The target is YajG family lipoprotein from Psychromonas, and the sequence used may be one domain of it: MTYLLLKKAYRAILITSTVLLMACSTSPTSVQLQPELSFKKTEPLMGSLIWGVHSQDQRIAHYLIAIENGDNENAARLVNESRNSRVIIEKVLQEQWIKQGLAIQADSANIIDIQLIKLLAEVEQNSLTYKIDSNIIIKVKLHADNKIFNKTFNSRFGEEGVFTADVEKVTKQLNDQLSQLLTEILHDSELNAKLQKI
The starting binder is a nanobody, numbered here sequentially along its chain: QVQLQESGGGLVQAGGSLRLSCAASGRTSSIISFGWFRQAPGTEREFVAAIYTSGGSTYYADSVKGRFTISIDKAKNTVYLQMNSLKPEDTAVYYCAAFVRLSRTRAKWYWGQGTQVTVSS

The predicted pose of the binder on its target:
């Protein structure tokens, strides 16, 4: 009797705790980044190499926003991505490279490897104010024949605000930050020279 | 060795439609993708649309998305550009391009001579 009651209570506690943890720790709005490139005329990438585009997700965690209370008594509130941001970034870069005349076929032995290292807005929320510290790190690695080129692109954004951080506005800020960084990658003269001939 | 011949250009009023064709000849089995580019006087050549021969994936410049449609007839080795809702800013010489495989890692662009499209207001 006692053993069976403890098992039923344990299962009920586990189910309740799982639901409460999901509600408390991820009471979450899932958000999707949709980077938007400002399409100004871009110089054509008219090289003679055929590239395969790949990406790796090297992030420690896949939530996009972490909101931490200044009192440290509550778990951080996490906002998850609704779609994998690595896939979104790969698609945006690949589509723009194709538009600029870069030859892309998945089975090529020449590799563009896009490494998503960090994509996170960290928010410290207190009673009257908040601080945002947003970091994006993307490494682009080129491997053709026995030659290797890589370049790391960083973006950091900091802001202080009043009252409560609005998840929708933080998401927009992170999305704009990502859009700018992807634009920077696409306009990088050193990378573009290597894409045409390494 | 691929030769490209564009046709279907001409004069059209704003809001009208034109269909461009580009017939490919030569080593057409090595074509990876077709593209349409355009160049107005005093401007740089700009991308319009592309289609991959494998899988049929299509890409469009933002300025033409929803108005232009690229398609291919593989049996005729012919790529088309259907241009609807034409605007005066679409006035340009339109070039067909083919990206042709030379090896597993190398390819070359081949270009047509261009066809003039003029959209009057």
């Amino acid at each position: 009797m006692t053993y069976l009651l403890l098992k039923k209570a344990y299962r009920a506690i586990l189910i309740t705790s799982t639901v409460l943890l999901m509600a408390c720790s991820t009471s979450p709005t899932s958000v999707q980044l949709q980077p938007e490139l400002s399409f100004k005329k871009t110089e054509p990438l008219m090289g003679s190499l055929i590239w395969g585009v790949h990406s790796q997700d090297q992030r420690i965690a896949h939530y996009l926003i972490a909101i931490e209370n200044g009192d440290n008594e509550n778990a951080a509130r996490l906002v998850n991505e609704s779609r994998n941001s690595r896939v979104i970034i790969e698609k945006v870069l690949q589509e723009q490279w194709i538009k600029q005349g870069l030859a892309i076929q998945a089975d090529s032995a020449n590799i563009i490897d896009i490494q998503l290292i960090k994509l996170l807005a960290e928010v410290e929320q207190n009673s009257l104010t908040y601080k945002i510290d947003s970091n994006i790190i993307i490494k682009v690695k080129l491997h053709a024949d026995n030659k290797i080129f890589n370049k790391t692109f960083n973006s950091r954004f900091g802001e202080e605000g009043v009252f409560t951080a609005d998840v929708e506005k933080v998401t927009k800020q992170l999305n704009d930050q990502l859009s700018q960084l992807l634009t920077e990658i696409l306009h990088d003269s050193e990378l573009n020279a290597k894409l045409q001939k390494i | 060795q691929v030769q490209l011949q564009e046709s279907g250009g001409g004069l059209v009023q704003a809001g009208g439609s034109l269909r461009l064709s580009c017939a490919a000849s030569g080593r057409t089995s090595s074509i990876i993708s077709f593209g349409w580019f355009r160049q107005a006087p005093g401007t740089e050549r700009e991308f319009v649309a592309a289609i991959y021969t494998s899988g049929g994936s299509t890409y469009y410049a933002d300025s033409v998305k929803g108005r232009f449609t690229i398609s291919i007839d593989k049996a005729k080795n012919t790529v088309y550009l259907q241009m609807n809702s034409l605007k005066p800013e679409d006035t340009a010489v339109y070039y067909c391009a083919a990206f042709v495989r030379l090896s597993r890692t190398r390819a070359k662009w081949y270009w047509g001579q261009g066809t003039q499209v003029t959209v009057s207001s």
Every structure and every effect on binding described here was computed rather than measured in an experiment.

The first mutant carried R106S, a swap in CDR3 that was predicted to leave a weaker binder. In the starting design, the binder's Arg106 hydrogen-bonded to Ser48 of the target. With serine there, the model could not place the loop residue reliably, so no replacement contact can be claimed. A likely reason is reach: serine is much shorter than arginine and carries no charge.

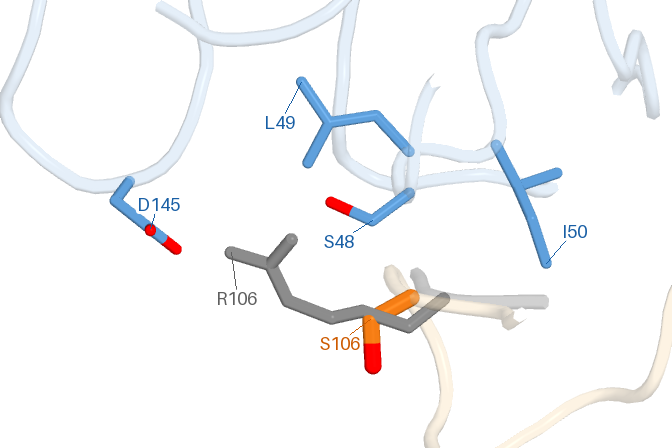
R106S, with the old side chain in gray, the new one in orange and the target's Ser48, Leu49, Ile50 and Asp145 in blue. Throughout, dashed lines are the polar contacts of just the one model drawn; the text goes by what most predictions agree on, which may be fewer bonds.

The second mutant combined G55D + W109Y, and introducing the pair was predicted to increase the binder's affinity for the target. Position 55, in CDR2, had no steady contact with the target as glycine and gained none as aspartate. Position 109, in CDR3, packed against the target's Met46 and Gly101 both as tryptophan and as tyrosine. Tyrosine is smaller but still aromatic, which may be why that packing survived. The contacts do not explain the gain, and the two swaps were not separated. Both Asp55 and Tyr109 were carried forward in the new running best.

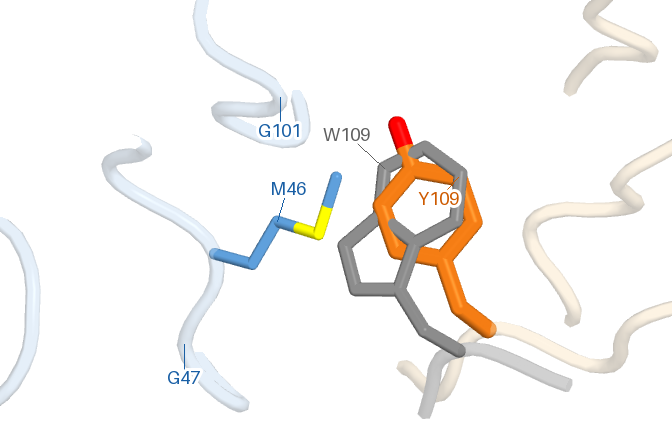
W109Y beside the target's Met46, Gly47 and Gly101.

Next came Y52V, in CDR2. Relative to the running best, this mutant was predicted to be a far poorer binder of the target. Tyr52 had packed against the target's Ile98, whereas Val52 made no steady contact. Elsewhere, the binder's Arg106 gained packing on Ser48, while Thr105 lost its packing on Ala109. The simplest inference is that valine, though nonpolar, is too small to replace the tyrosine ring. The running best was kept.

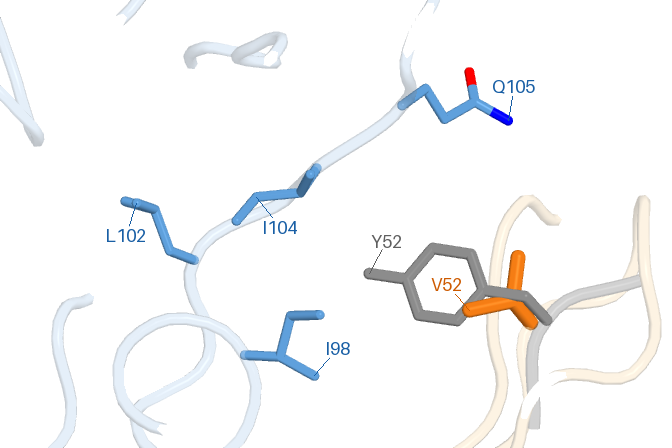
Y52V near the target's Ile98, Leu102, Ile104 and Gln105.

Introducing R101I + T105P, both in CDR3, gave a large predicted decline in binding. Arg101 had packed on the target's Ile50 and formed a salt bridge with Asp107. Thr105 had paired backbone to backbone with Ile50, made a second backbone hydrogen bond to Asn110, and packed on Ala109 and Asn110. Neither new residue could be placed with confidence. Isoleucine cannot form a salt bridge, and proline lacks the backbone N–H of other residues, so either swap could plausibly have done harm; the double mutant cannot say which mattered more. It was set aside.

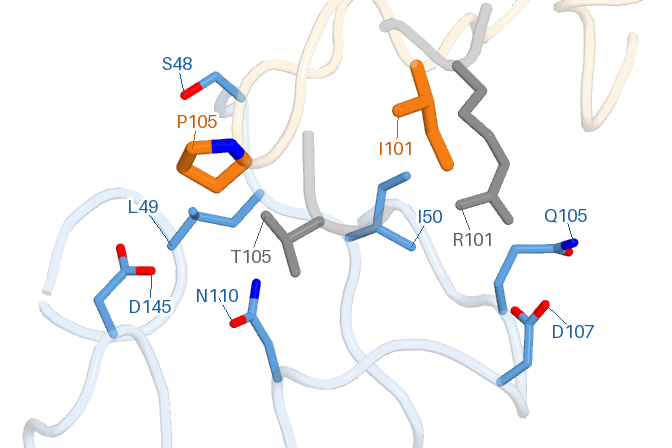
R101I + T105P laid onto the earlier design's pose, with the target's Ser48, Leu49, Ile50, Gln105, Asp107, Asn110 and Asp145.

Against the target, the Y59N form was predicted to perform far worse than the running best. Tyr59, in CDR2, had packed on Glu95 and Ile98, two residues of a target helix. The model gave no dependable position for Asn59. Asparagine is polar and has no ring, so it probably could not supply the broad surface that tyrosine had laid against the helix. Tyr59 stayed.

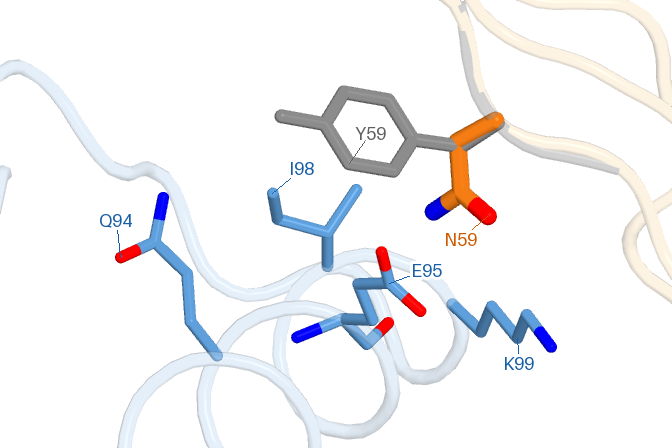
Y59N laid onto the earlier design's pose, with the target's Gln94, Glu95, Ile98 and Lys99.

The mutant I32Q + R106Y was predicted to be a much weaker binder. Ile32, in CDR1, had packed on the target's Ile50 and Gln105. Arg106 by now hydrogen-bonded to Ser48, packed on Leu49 and formed a salt bridge with Asp145. Neither replacement settled into a trustworthy position. Glutamine puts a polar group where a nonpolar one had been, and tyrosine lacks the positive charge that had faced Asp145. Both losses may have contributed, but their shares are unknown. Neither swap was kept.

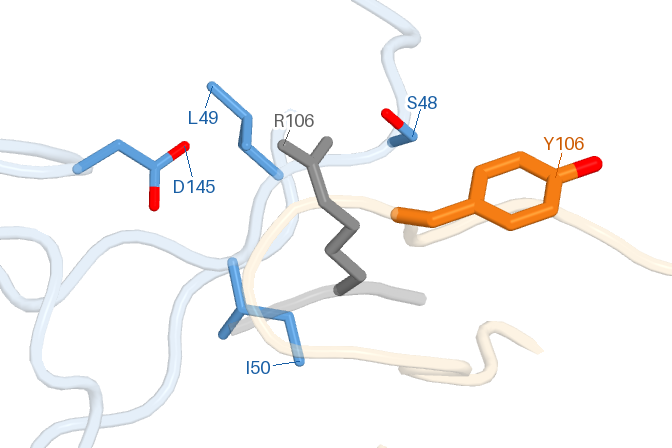
R106Y from the I32Q + R106Y mutant, laid onto the earlier design's pose, with the target's Ser48, Leu49, Ile50 and Asp145.

Introducing R104F into CDR3 was predicted to decrease the binder's affinity for the target. Arg104 had made only faint contact with Ile50, Ser108 and Ala109 of the target, while Phe104 packed on Ser108. More packing did not mean better predicted binding here, perhaps because a greasy ring gains little against a small polar serine. Arg104 was retained.

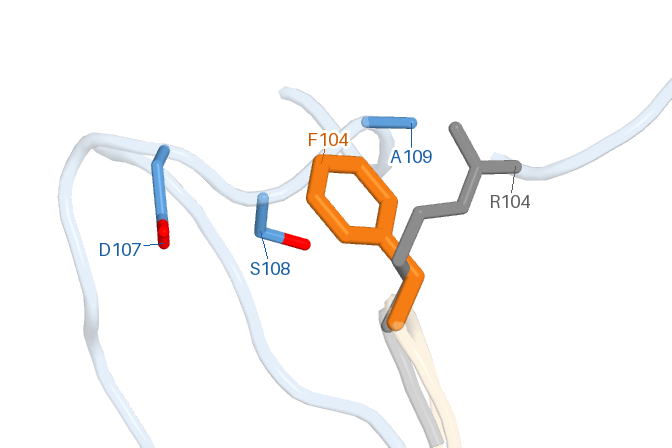
R104F beside the target's Asp107, Ser108 and Ala109.

The following mutant returned to CDR2 with Y59A. Relative to the running best, it was predicted to be a far poorer binder. The same packing on the target's Glu95 and Ile98 was at stake, and Ala59 could not be placed reliably either. Alanine is nonpolar, unlike asparagine, yet it fared badly too, which suggests that the missing feature is the large aromatic side chain rather than merely a nonpolar one. The running best stood.

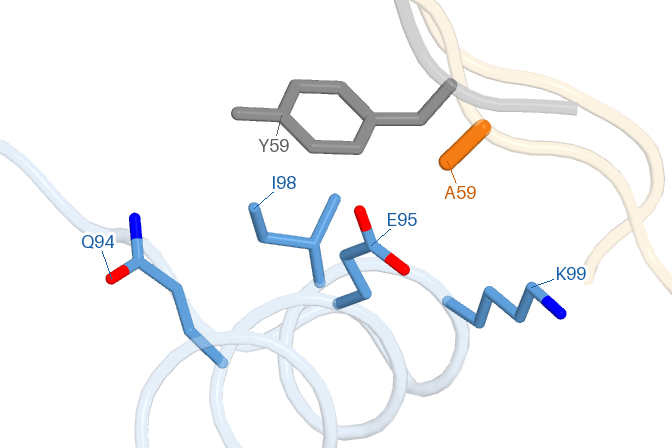
Y59A laid near the target's Gln94, Glu95, Ile98 and Lys99.

Introducing F99Y + R101K, both in CDR3, produced a predicted decline in binding. Tyr99 kept the packing on the target's Ala103 and added a side-chain hydrogen bond to the backbone of Gly47. Lys101, however, touched Ile50 and Gln105 only lightly and lost arginine's salt bridge with Asp107. The binder's Ile32 also lost its packing on Ile50. The weaker hold at position 101 may have outweighed the new hydrogen bond, though the pair was never separated. Phe99 and Arg101 remained.

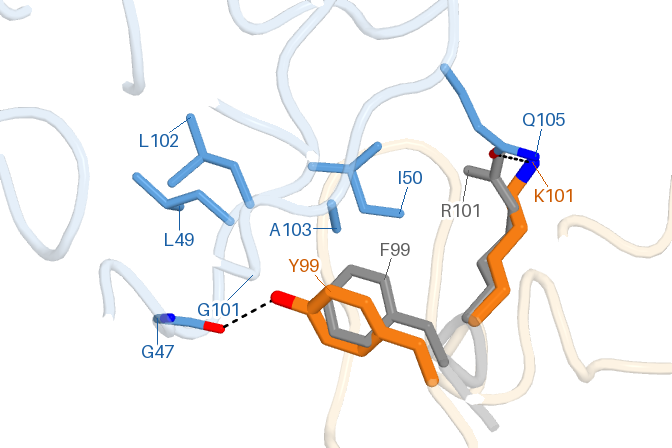
F99Y + R101K near the target's Gly47, Leu49, Ile50, Gly101, Leu102, Ala103 and Gln105.

Against the target, the R106E + A107S form was predicted to perform far worse than the running best. Arg106 had held Ser48, Leu49 and Asp145 as before, and its neighbor Ala107 had paired backbone to backbone with Ser48 while packing on Ile50. The model placed neither new residue confidently. Glutamate reverses the charge facing the target's Asp145, so repulsion is a reasonable suspicion, but the contribution of A107S is unknown. Both swaps were dropped.

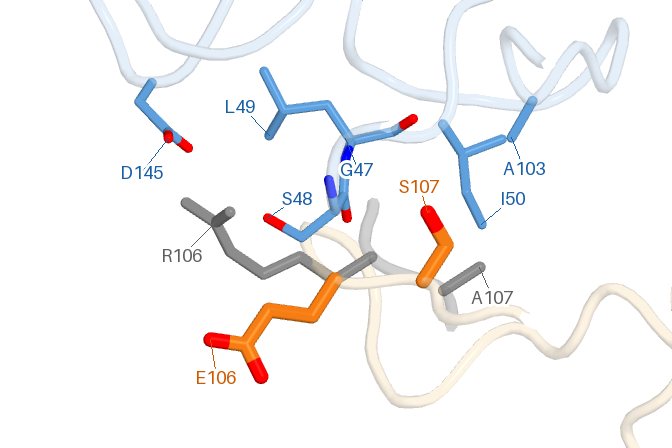
R106E + A107S laid onto the earlier design's pose, with the target's Gly47, Ser48, Leu49, Ile50, Ala103 and Asp145.

The mutant Y52T + Y109N was predicted to be a weaker binder. Thr52 lost the packing on the target's Ile98. Asn109 still packed on Met46 and gained a side-chain hydrogen bond to the backbone of Gly47, but lost Gly101. Contacts shifted elsewhere: the binder's Phe37 and Arg45 packed on Pro44 of the target and its Glu44 on Glu43, while Asp62 lost its salt bridge with Lys99, Phe99 its packing on Ala103 and Arg106 its hydrogen bond to Ser48. Removing two aromatic rings at once probably cost more than the new contacts returned. The running best was unchanged.

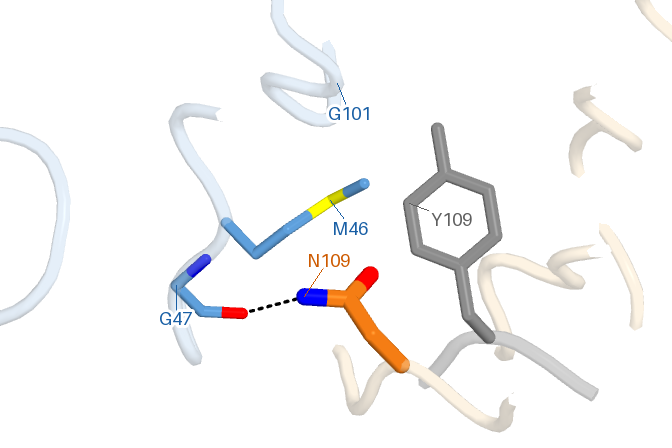
Y109N from the Y52T + Y109N mutant, beside the target's Met46, Gly47 and Gly101.

Introducing T53W into CDR2 was predicted to leave the binder's affinity for the target about the same. Threonine had no steady contact with the target, and neither did tryptophan. Even a large aromatic residue can add little if it does not meet the target's surface. Thr53 was kept.

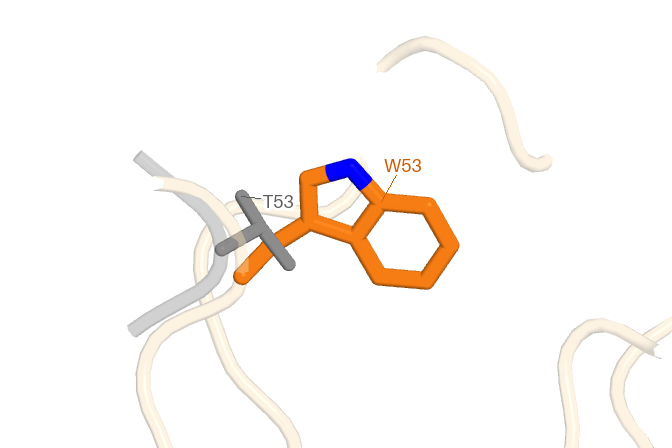
T53W, with no target residue close enough to be drawn.

Relative to the running best, the R104K mutant was predicted to be a roughly equivalent binder. Lys104 made faint contact with the target's Ile50 and Ser108, much as Arg104 had with those residues and Ala109. Lysine preserves the positive charge and the long, flexible chain that phenylalanine lacked, which may explain why this swap was tolerated. Arginine nevertheless stayed in the running best.

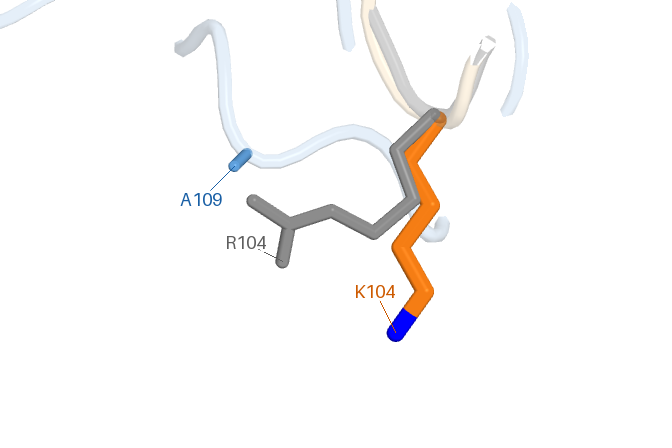
R104K near the target's Ala109.

Introducing I32L + Y109T gave a predicted decline in binding. Leu32 only grazed the target's Ile50 and Gln105, where Ile32 had packed, and Thr109 made slight contact with Met46 alone. The binder's Phe99 also lost its packing on Ala103. Threonine has no aromatic ring to cover Met46 and Gly101, a likely part of the loss, but I32L may have added to it. Neither swap was carried forward.

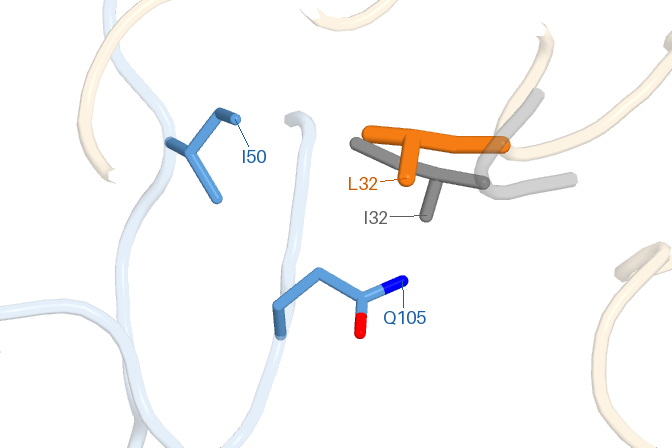
I32L from the I32L + Y109T mutant, beside the target's Ile50 and Gln105.

Against the target, the F99L form was predicted to perform far better than the running best. Leu99, in CDR3, packed on Ala103 just as Phe99 had, and the binder's Ile32 lost its packing on Ile50. Nothing in these contacts accounts for so large a gain. Leucine is at least still nonpolar, which suits a neighbor like alanine. Leu99 joined Asp55 and Tyr109 in the new running best.

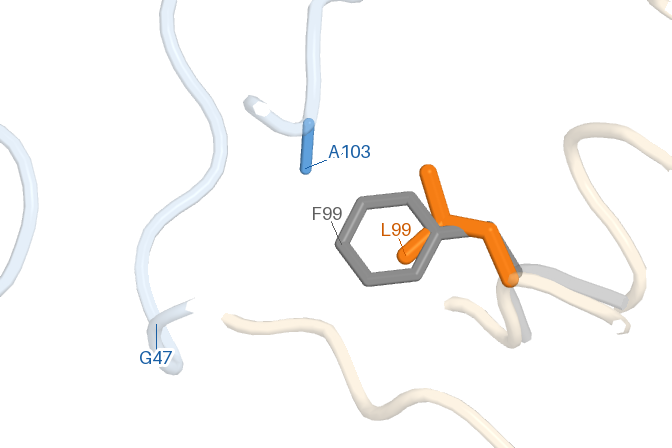
F99L beside the target's Gly47 and Ala103.

The mutant Y109D was predicted to be a far weaker binder. Tyr109 had packed on the target's Met46 and Gly101 and hydrogen-bonded through its side chain to the backbone of Gly101; Asp109 kept only the packing on Met46. The binder's Tyr52 lost its hydrogen bond to the backbone of Ile104, and its Glu44 came close to the like-charged Glu43 of the target. Aspartate trades an aromatic ring for a small charged group, a poor match for nonpolar Met46. The swap was rejected.

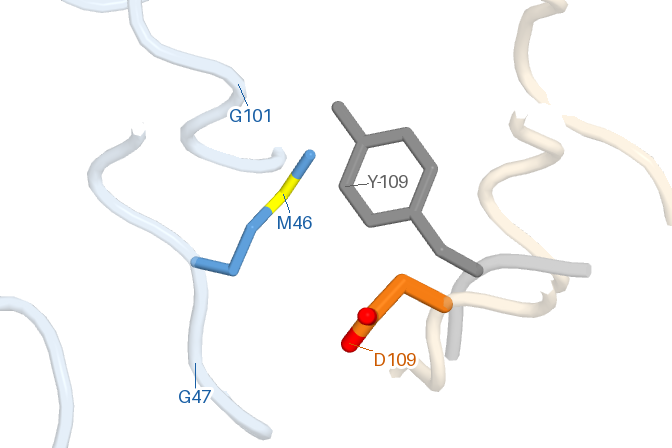
Y109D near the target's Met46, Gly47 and Gly101.

The best design overall was therefore the starting nanobody with G55D + W109Y + F99L, predicted to bind far better than the start: QVQLQESGGGLVQAGGSLRLSCAASGRTSSIISFGWFRQAPGTEREFVAAIYTSDGSTYYADSVKGRFTISIDKAKNTVYLQMNSLKPEDTAVYYCAALVRLSRTRAKYYWGQGTQVTVSS

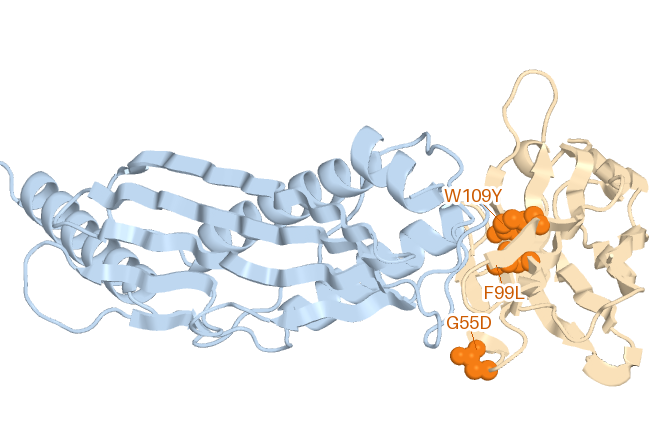
The whole final complex, with the target in pale blue, the binder in pale orange and the side chains that differ from the start as orange spheres.

The predictions favor aromatic side chains at three binder positions. Tyr59 offers the clearest case, since both asparagine and alanine were far worse against the target's Glu95 and Ile98. Tyr52 should also stay: valine alone was far worse, and threonine failed in a pair. At 109, tyrosine serves Met46 and Gly101; aspartate alone was far worse, and asparagine and threonine appeared only in losing pairs.

Arginine is favored at 106, near the target's Ser48 and Asp145. Serine alone was worse, while tyrosine and glutamate failed in company with other swaps. Arg101, which reaches Asp107, also looks worth keeping, though its swaps were never tested alone. Position 104 accepts arginine or lysine but not phenylalanine.

At 99, next to Ala103, leucine is strongly favored over phenylalanine, for reasons the contacts leave open. Ile32 is best left alone, as are Thr105 and Ala107 with their backbone pairing to the target, but the evidence for all three comes only from paired swaps. Position 53 appears to have little influence, and the separate effect of Asp55 is unknown. Above all, avoid removing the rings at 52 and 59, or placing a negative charge at 109.